User: The target is an anti-sigma factor antagonist from Clostridia, possibly one domain of it, and the binder is a nanobody.
Target sequence: MPVTIETNGSTMTARLSGELDHHHTQKLREEIDRSVQKERPARLALDFSGVEFMDSSGIGLVLGRYRMMQELNGKLVLRAMPPHIRRVMRVAGIGSLEIEEESCV
Starting nanobody: EVQLVESGGGLVQAGGSLRLSCAASGSTSDFFLMRWYRQAPGKQRELVASITDRGNTLYVDSVKGRFTISRDNAENTLYLQMNSLKPEDTAVYYCWDFVYSGSDEVYWGQGTQVTVSS
Everything here, structures and outcomes alike, is computed by a prediction model, and no experiment has tested it. Take R35K/R54Y first, with Arg35 in CDR1 and Arg54 in CDR2. What do the old residues touch, and what follows?

Advisor: Counting straight along each chain, these are the nanobody's 35th and 54th residues. The starting design has no reliable predicted placement on the target, so the old contacts can't be read. The double swap is predicted to be neutral, and the start remains the baseline. In the variant's model, the Lys35 side chain hydrogen-bonds to the backbone of the target's Ala92, while Tyr54 only grazes the target's Tyr66 and Gln70. Lysine keeps arginine's positive charge and its ability to hydrogen-bond, which may be why little changes.

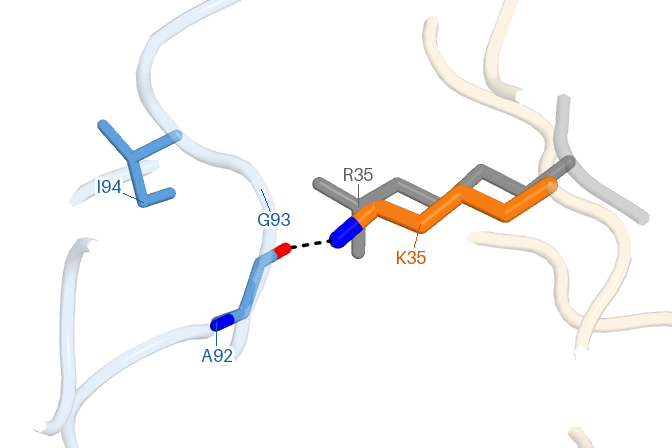
R35K in the nanobody, near the target's Ala92, Gly93 and Ile94; the old side chain is gray, the new one orange and the target's residues blue. In every panel, a dashed line is a polar contact in that particular model; a bond that most other predictions lack is treated as absent in the text.

User: Next is V106I, in CDR3. Does one extra carbon matter there?

Advisor: Val106's own contacts are unknown, for the same reason as before. The variant outperforms the start in silico, so V106I is carried forward and becomes the baseline. Ile106 makes light contact with the target's Ser56 and Gly60. The likely gain is a little more nonpolar surface at this spot, though such slight contacts are thin evidence.

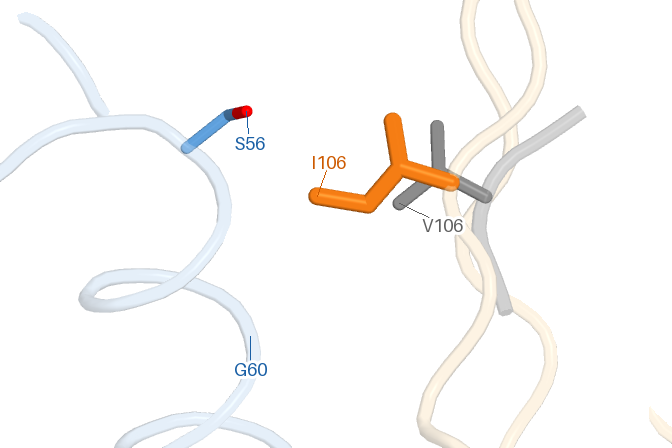
V106I in the nanobody, beside the target's Ser56 and Gly60.

User: Now N56Q/W96I, one swap in CDR2 and one in CDR3. What do Asn56 and Trp96 do in the baseline?

Advisor: Asn56 has no lasting contact with the target, whereas Trp96 lies against the target's Leu63. The variant comes out behind in the prediction, and the baseline stays. Its binding pose is too uncertain to read new contacts. Isoleucine is nonpolar too, but smaller than tryptophan and without its aromatic rings, so lost contact with Leu63 is a plausible cause. The pair was tried together, so the blame can't be assigned for certain.

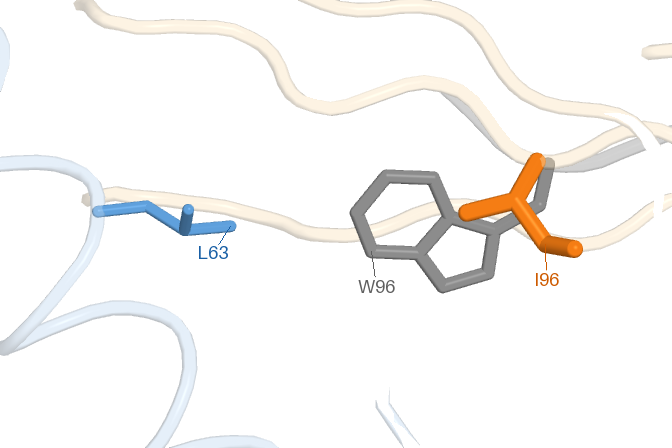
W96I in the nanobody, facing the target's Leu63.

User: What about F32S/S103D? That puts a small polar residue in CDR1 and a negative charge in CDR3.

Advisor: In the baseline, Phe32 sits against the target's Tyr66 and Arg67, and Ser103 just reaches the target's Arg29. The calculation disfavors this variant, which is not adopted. No dependable pose comes with it. Serine gives up the large nonpolar ring of Phe32, which probably hurts. An aspartate near Arg29 might look attractive on charge alone, but this pair can't show whether it helps or harms.

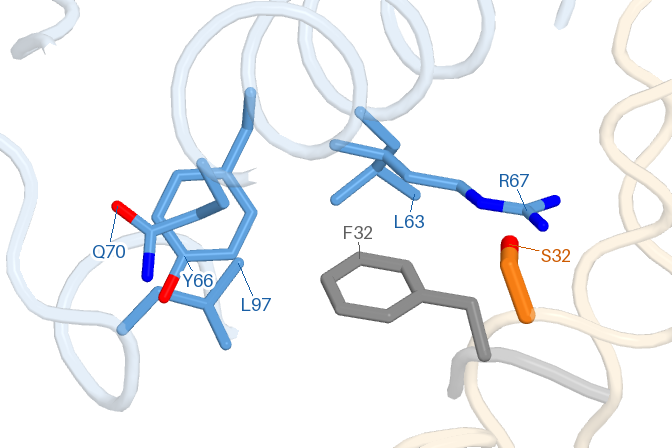
F32S in the nanobody, near the target's Tyr66 and Arg67, with Leu63, Gln70 and Leu97 around them.

User: Then F32L on its own. Leucine is still greasy, so is that enough beside Tyr66 and Arg67?

Advisor: The old residue is the same Phe32, resting on those two target residues. Here the swap is predicted to be strongly deleterious, and the baseline is unchanged. The model again offers no trustworthy pose. Since leucine is nonpolar but has no ring, the result suggests that the aromatic character of Phe32 matters here, beyond simple greasiness.

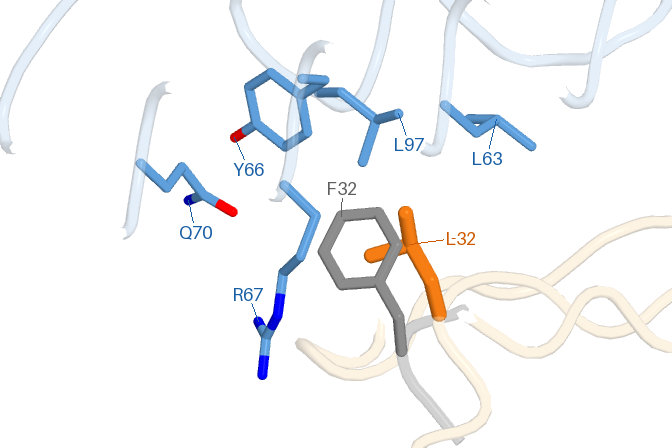
F32L in the nanobody, near the target's Tyr66 and Arg67.

User: Back to position 35, with R35F. What would be given up?

Advisor: In the baseline, the Arg35 side chain hydrogen-bonds to the backbone of the target's Ala92. The variant underperforms in silico, so Arg35 stays. Its own pose is unclear, but phenylalanine has no polar group in its side chain and can't make that hydrogen bond. That loss is the likeliest reason, and it fits with lysine, tried earlier alongside R54Y, being tolerated.

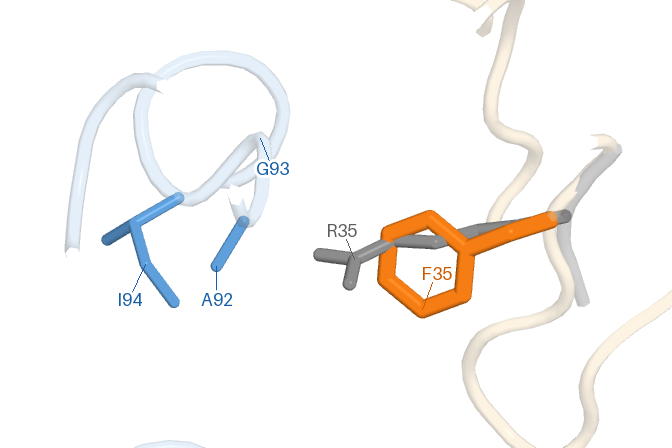
R35F in the nanobody, laid onto the earlier design's pose, by the target's Ala92, Gly93 and Ile94.

User: Consider D30G/F98Y: a charge removed in CDR1, and a hydroxyl added in CDR3.

Advisor: Asp30 forms a salt bridge with the target's Arg67. Phe98 nestles against the target's Gly60, Leu63 and Gly64. Together the swaps are predicted to be strongly deleterious, and neither is kept. With no firm pose, the new contacts are unknown. Glycine can't replace the salt bridge, and tyrosine brings a polar group to a largely nonpolar contact; either or both could be responsible.

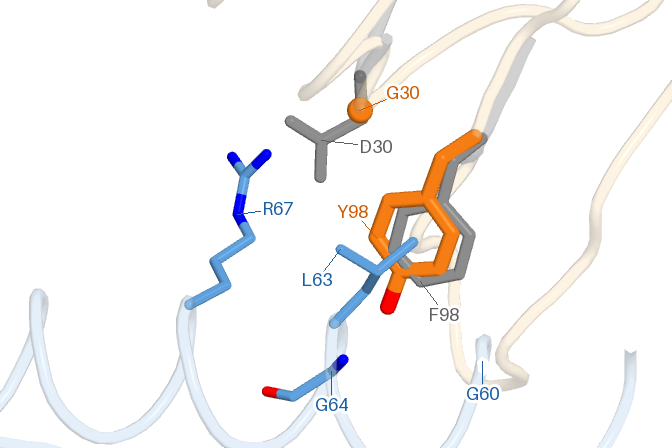
D30G and F98Y in the nanobody, near the target's Arg67 and its Gly60, Leu63 and Gly64.

User: And F98T/D104R, both in CDR3?

Advisor: Phe98 has the contacts just described. Asp104 forms salt bridges with the target's Arg29 and Arg65 and also lies against Gly60. This variant falls far behind in the prediction, leaving the baseline in place. Its pose can't be relied on. D104R sets a positive charge where the target already has two, so repulsion is a reasonable inference, but F98T also strips away an aromatic ring, and the two effects are not separated.

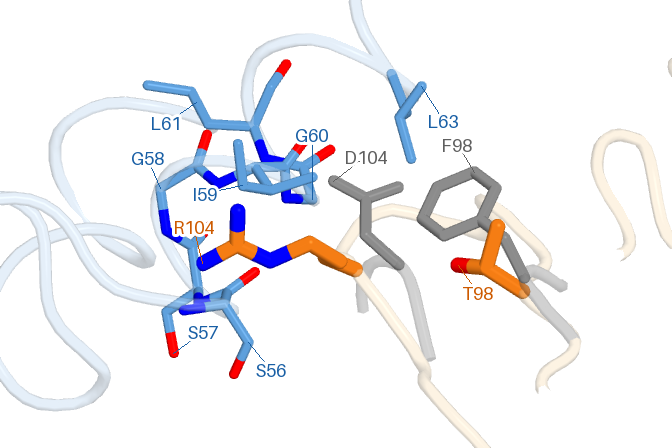
F98T and D104R in the nanobody, laid onto the earlier design's pose, over the target's Ser56 to Leu61 stretch and Leu63.

User: T52N, in CDR2, looks milder. Does Thr52 touch anything?

Advisor: It has no lasting contact with the target. The swap is predicted to be neutral and is not carried forward. Asn52 has no steady contact either. Exchanging one small polar residue for another away from the contacts would be expected to change little.

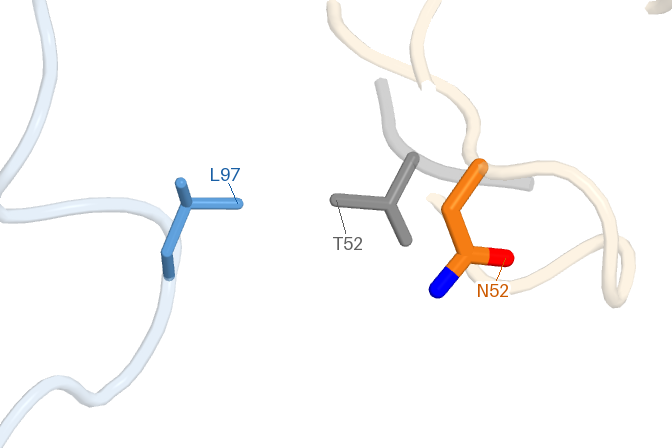
T52N in the nanobody, with the target's Leu97 the nearest residue drawn.

User: Now D104G/I106P. One removes the acid in CDR3, and the other changes the isoleucine already adopted.

Advisor: Asp104 holds its salt bridges to the target's Arg29 and Arg65, and Ile106 skims Ser56 and Gly60. The calculation strongly disfavors the pair, so both old residues remain. No clear pose is available for the variant. Glycine has no charge to offer the two arginines, which probably counts against it, but proline can also alter the loop's shape, so the cause is shared or uncertain.

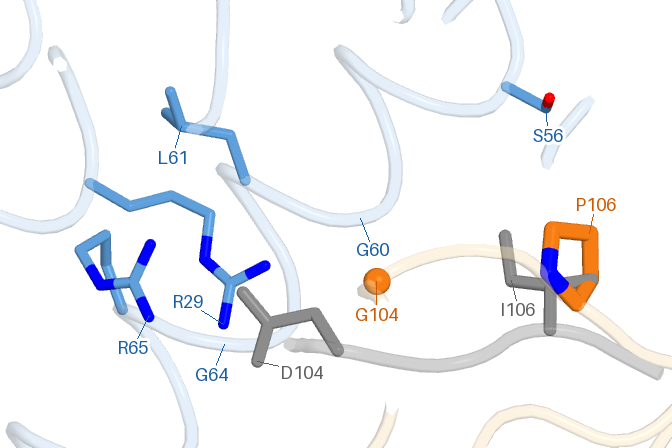
D104G and I106P in the nanobody, near the target's Arg29, Arg65, Ser56 and Gly60.

User: What about Y100F/I106T?

Advisor: Tyr100 packs against the target's Gly64, Arg67 and Met68, while Ile106 has its light touch on Ser56 and Gly60. The variant comes out behind in the prediction and is set aside. Its contacts can't be read with confidence. Y100F removes only a hydroxyl, and I106T makes a nonpolar side chain more polar; the contacts don't reveal which matters more.

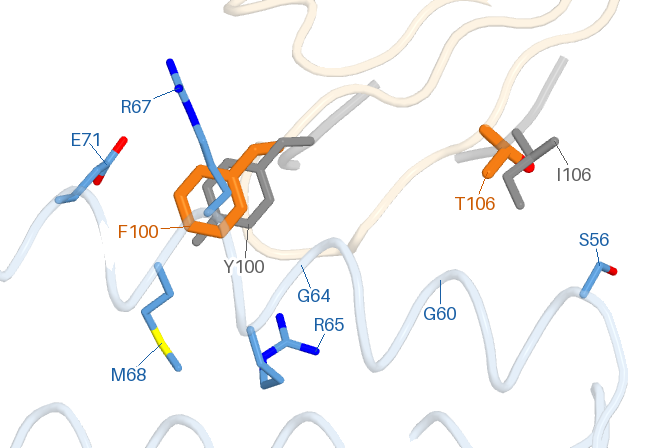
Y100F and I106T in the nanobody, near the target's Gly64, Arg67 and Met68 and its Ser56 and Gly60.

User: Next, L33F/R54Q. Is there room for a ring at position 33?

Advisor: In the baseline, Leu33 makes slight contact with the target's Leu63 and Leu97, and Arg54 with Gln70. The pair underperforms in silico, and the baseline holds. The variant lacks a settled pose. Phenylalanine is bulkier than leucine and may fit poorly, but R54Q also removes a positive charge, so the question about room stays open.

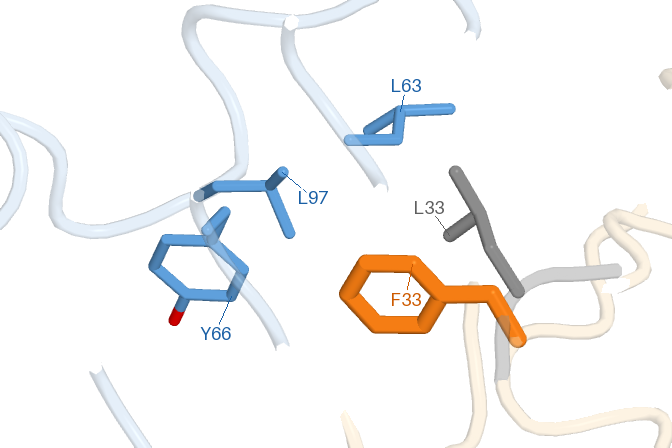
L33F in the nanobody, near the target's Leu63, Tyr66 and Leu97.

User: Then N56K/L58F, both in CDR2. What are the starting contacts?

Advisor: Asn56 still has no lasting contact, and Leu58 sits against the target's Ser96. The pair is predicted to be beneficial, and both swaps enter the new baseline. Lys56 now forms a salt bridge with the target's Glu98, and Phe58 keeps the contact with Ser96. Elsewhere, Arg35 gains packing on Gly93, and the Tyr37 side chain hydrogen-bonds to the backbone of Ala92. Opposite charges meeting at Lys56 and Glu98 are a likely contributor, though L58F may share the credit.

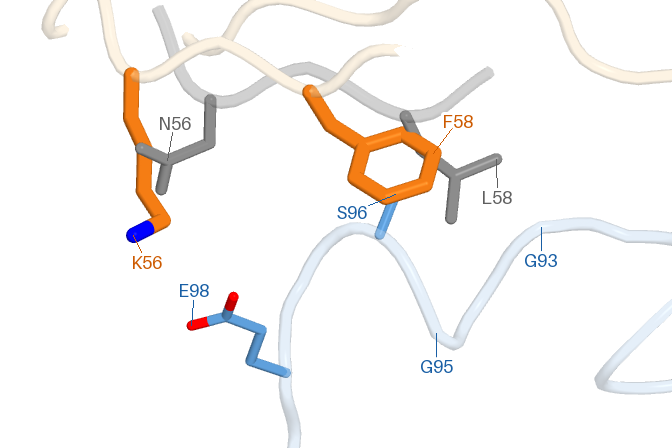
N56K and L58F in the nanobody, near the target's Glu98 and Ser96, with Gly93 and Gly95 nearby.

User: With that baseline, try L33Y alone.

Advisor: Leu33 now packs against the target's Leu97. The variant is predicted to be deleterious, so leucine stays. Locally, Tyr33 appears to gain: it contacts both Leu63 and Leu97 and hydrogen-bonds to Ser96. But Asp30 loses its salt bridge with Arg67, and Arg35 loses a hydrogen bond to Ser96. The larger, more polar side chain may cost more elsewhere than it earns on the spot.

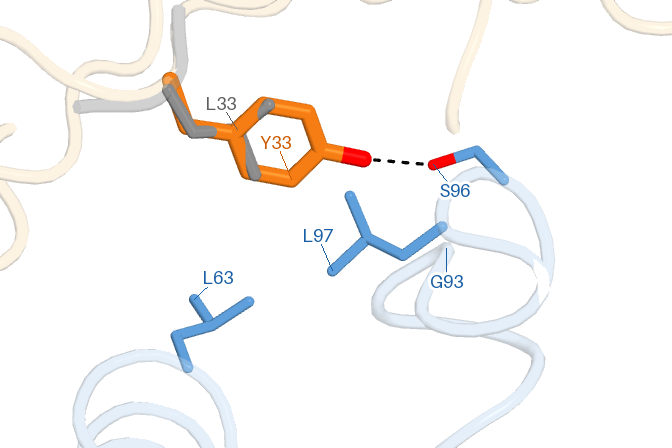
L33Y in the nanobody, near the target's Leu63, Ser96 and Leu97.

User: And L33W/I106L?

Advisor: Leu33 has the same contact with Leu97, and Ile106 now rests on the target's Ile59. The prediction places this variant far behind, and the baseline doesn't move. There is no pose firm enough to interpret. Tryptophan's bulk is a plausible problem at position 33, but leucine at 106 also has a different shape from isoleucine, so neither swap can be singled out.

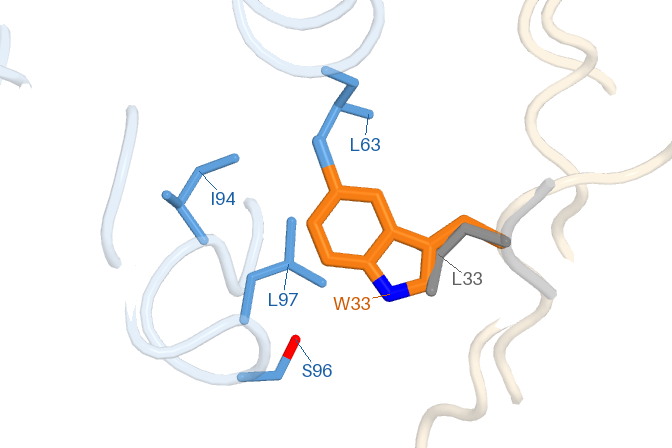
L33W in the nanobody, near the target's Leu63, Ile94, Ser96 and Leu97.

User: F31I/T57I next. Do Phe31 and Thr57 reach the target at all?

Advisor: Neither has a steady contact with it. Even so, the calculation strongly favors the variant, and both swaps join the baseline. Ile31 and Ile57 don't reach the target either. Other residues shift: Leu33 packs on Leu63, Arg54 on Gln70 and Lys56 on Leu97, while the hydrogen bonds from Arg35 to Ser96 and from Tyr37 to the Ala92 backbone disappear. These mixed changes don't clearly explain so large a gain; an indirect effect within the nanobody is possible but unproven.

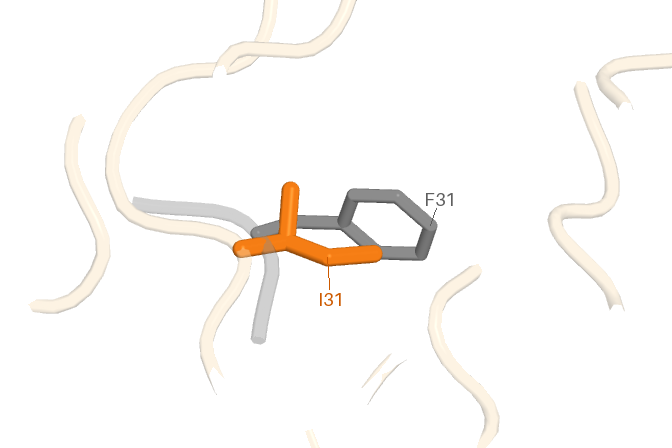
F31I in the nanobody, with no target residue close enough to be drawn.

User: Now Y100H, a smaller ring in CDR3.

Advisor: Tyr100 still lies against the target's Gly64, Arg67 and Met68. The variant is disfavored by the calculation, and tyrosine is retained. His100 keeps Gly64 and Arg67 but loses Met68. Asp104 also loses its salt bridge with Arg29 and its packing on Gly60, and like charges come close: Asp30 near Glu71, and Arg54 near Arg67. Histidine's smaller, more polar ring probably suits this contact less well.

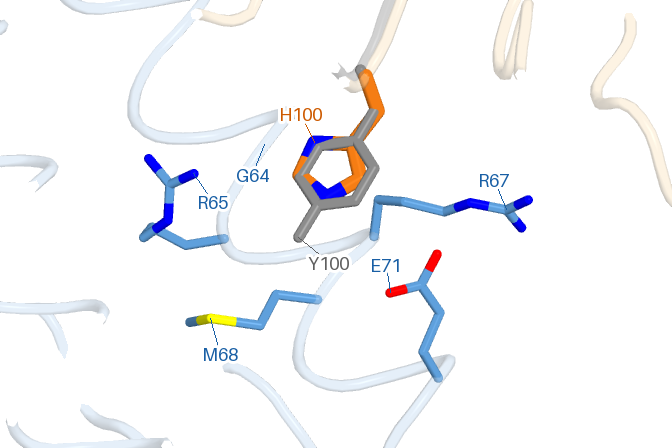
Y100H in the nanobody, near the target's Gly64, Arg67 and Met68, with Arg65 and Glu71 nearby.

User: Which design is best overall, and what does this target want from a binder?

Advisor: The best is the baseline carrying V106I, N56K/L58F and F31I/T57I, predicted to be far better than the start, with a moderately confident modelled interface.
Final nanobody: EVQLVESGGGLVQAGGSLRLSCAASGSTSDIFLMRWYRQAPGKQRELVASITDRGKIFYVDSVKGRFTISRDNAENTLYLQMNSLKPEDTAVYYCWDFVYSGSDEIYWGQGTQVTVSS

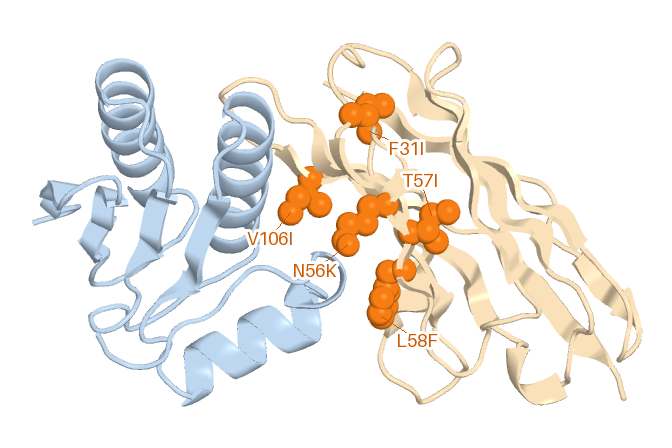
The whole final complex, with the target pale blue, the nanobody pale orange and the side chains that differ from the start shown as orange spheres.

User: And the lessons?

Advisor: The predictions favor aromatic side chains around the target's Leu63, Gly64 and Arg67. Phe32 has the clearest support, since even leucine alone falls far behind. Tyr100 is better than histidine, and Trp96 and Phe98 look important too, though their replacements were only tried in pairs.

Charge should complement the target. Asp104 faces Arg29 and Arg65, Asp30 and Asp53 face Arg67, and Lys56 faces Glu98. Removing or reversing the acids at 30 or 104 accompanies large predicted losses, always alongside another swap.

Position 35 wants a side chain that can hydrogen-bond to the Ala92 backbone: arginine serves, lysine seems tolerated, and phenylalanine does not suit. At 33, leucine is favored over every larger aromatic tried, with tyrosine the only one tested alone. At 106, isoleucine beats valine, while proline, threonine and leucine each appear only in losing pairs.

Finally, positions off the interface still count. F31I/T57I brings a large predicted gain without touching the target, while T52N changes almost nothing. What to avoid, then, is trading away aromatic contacts, placing like charges together, or judging a swap by its local contacts alone.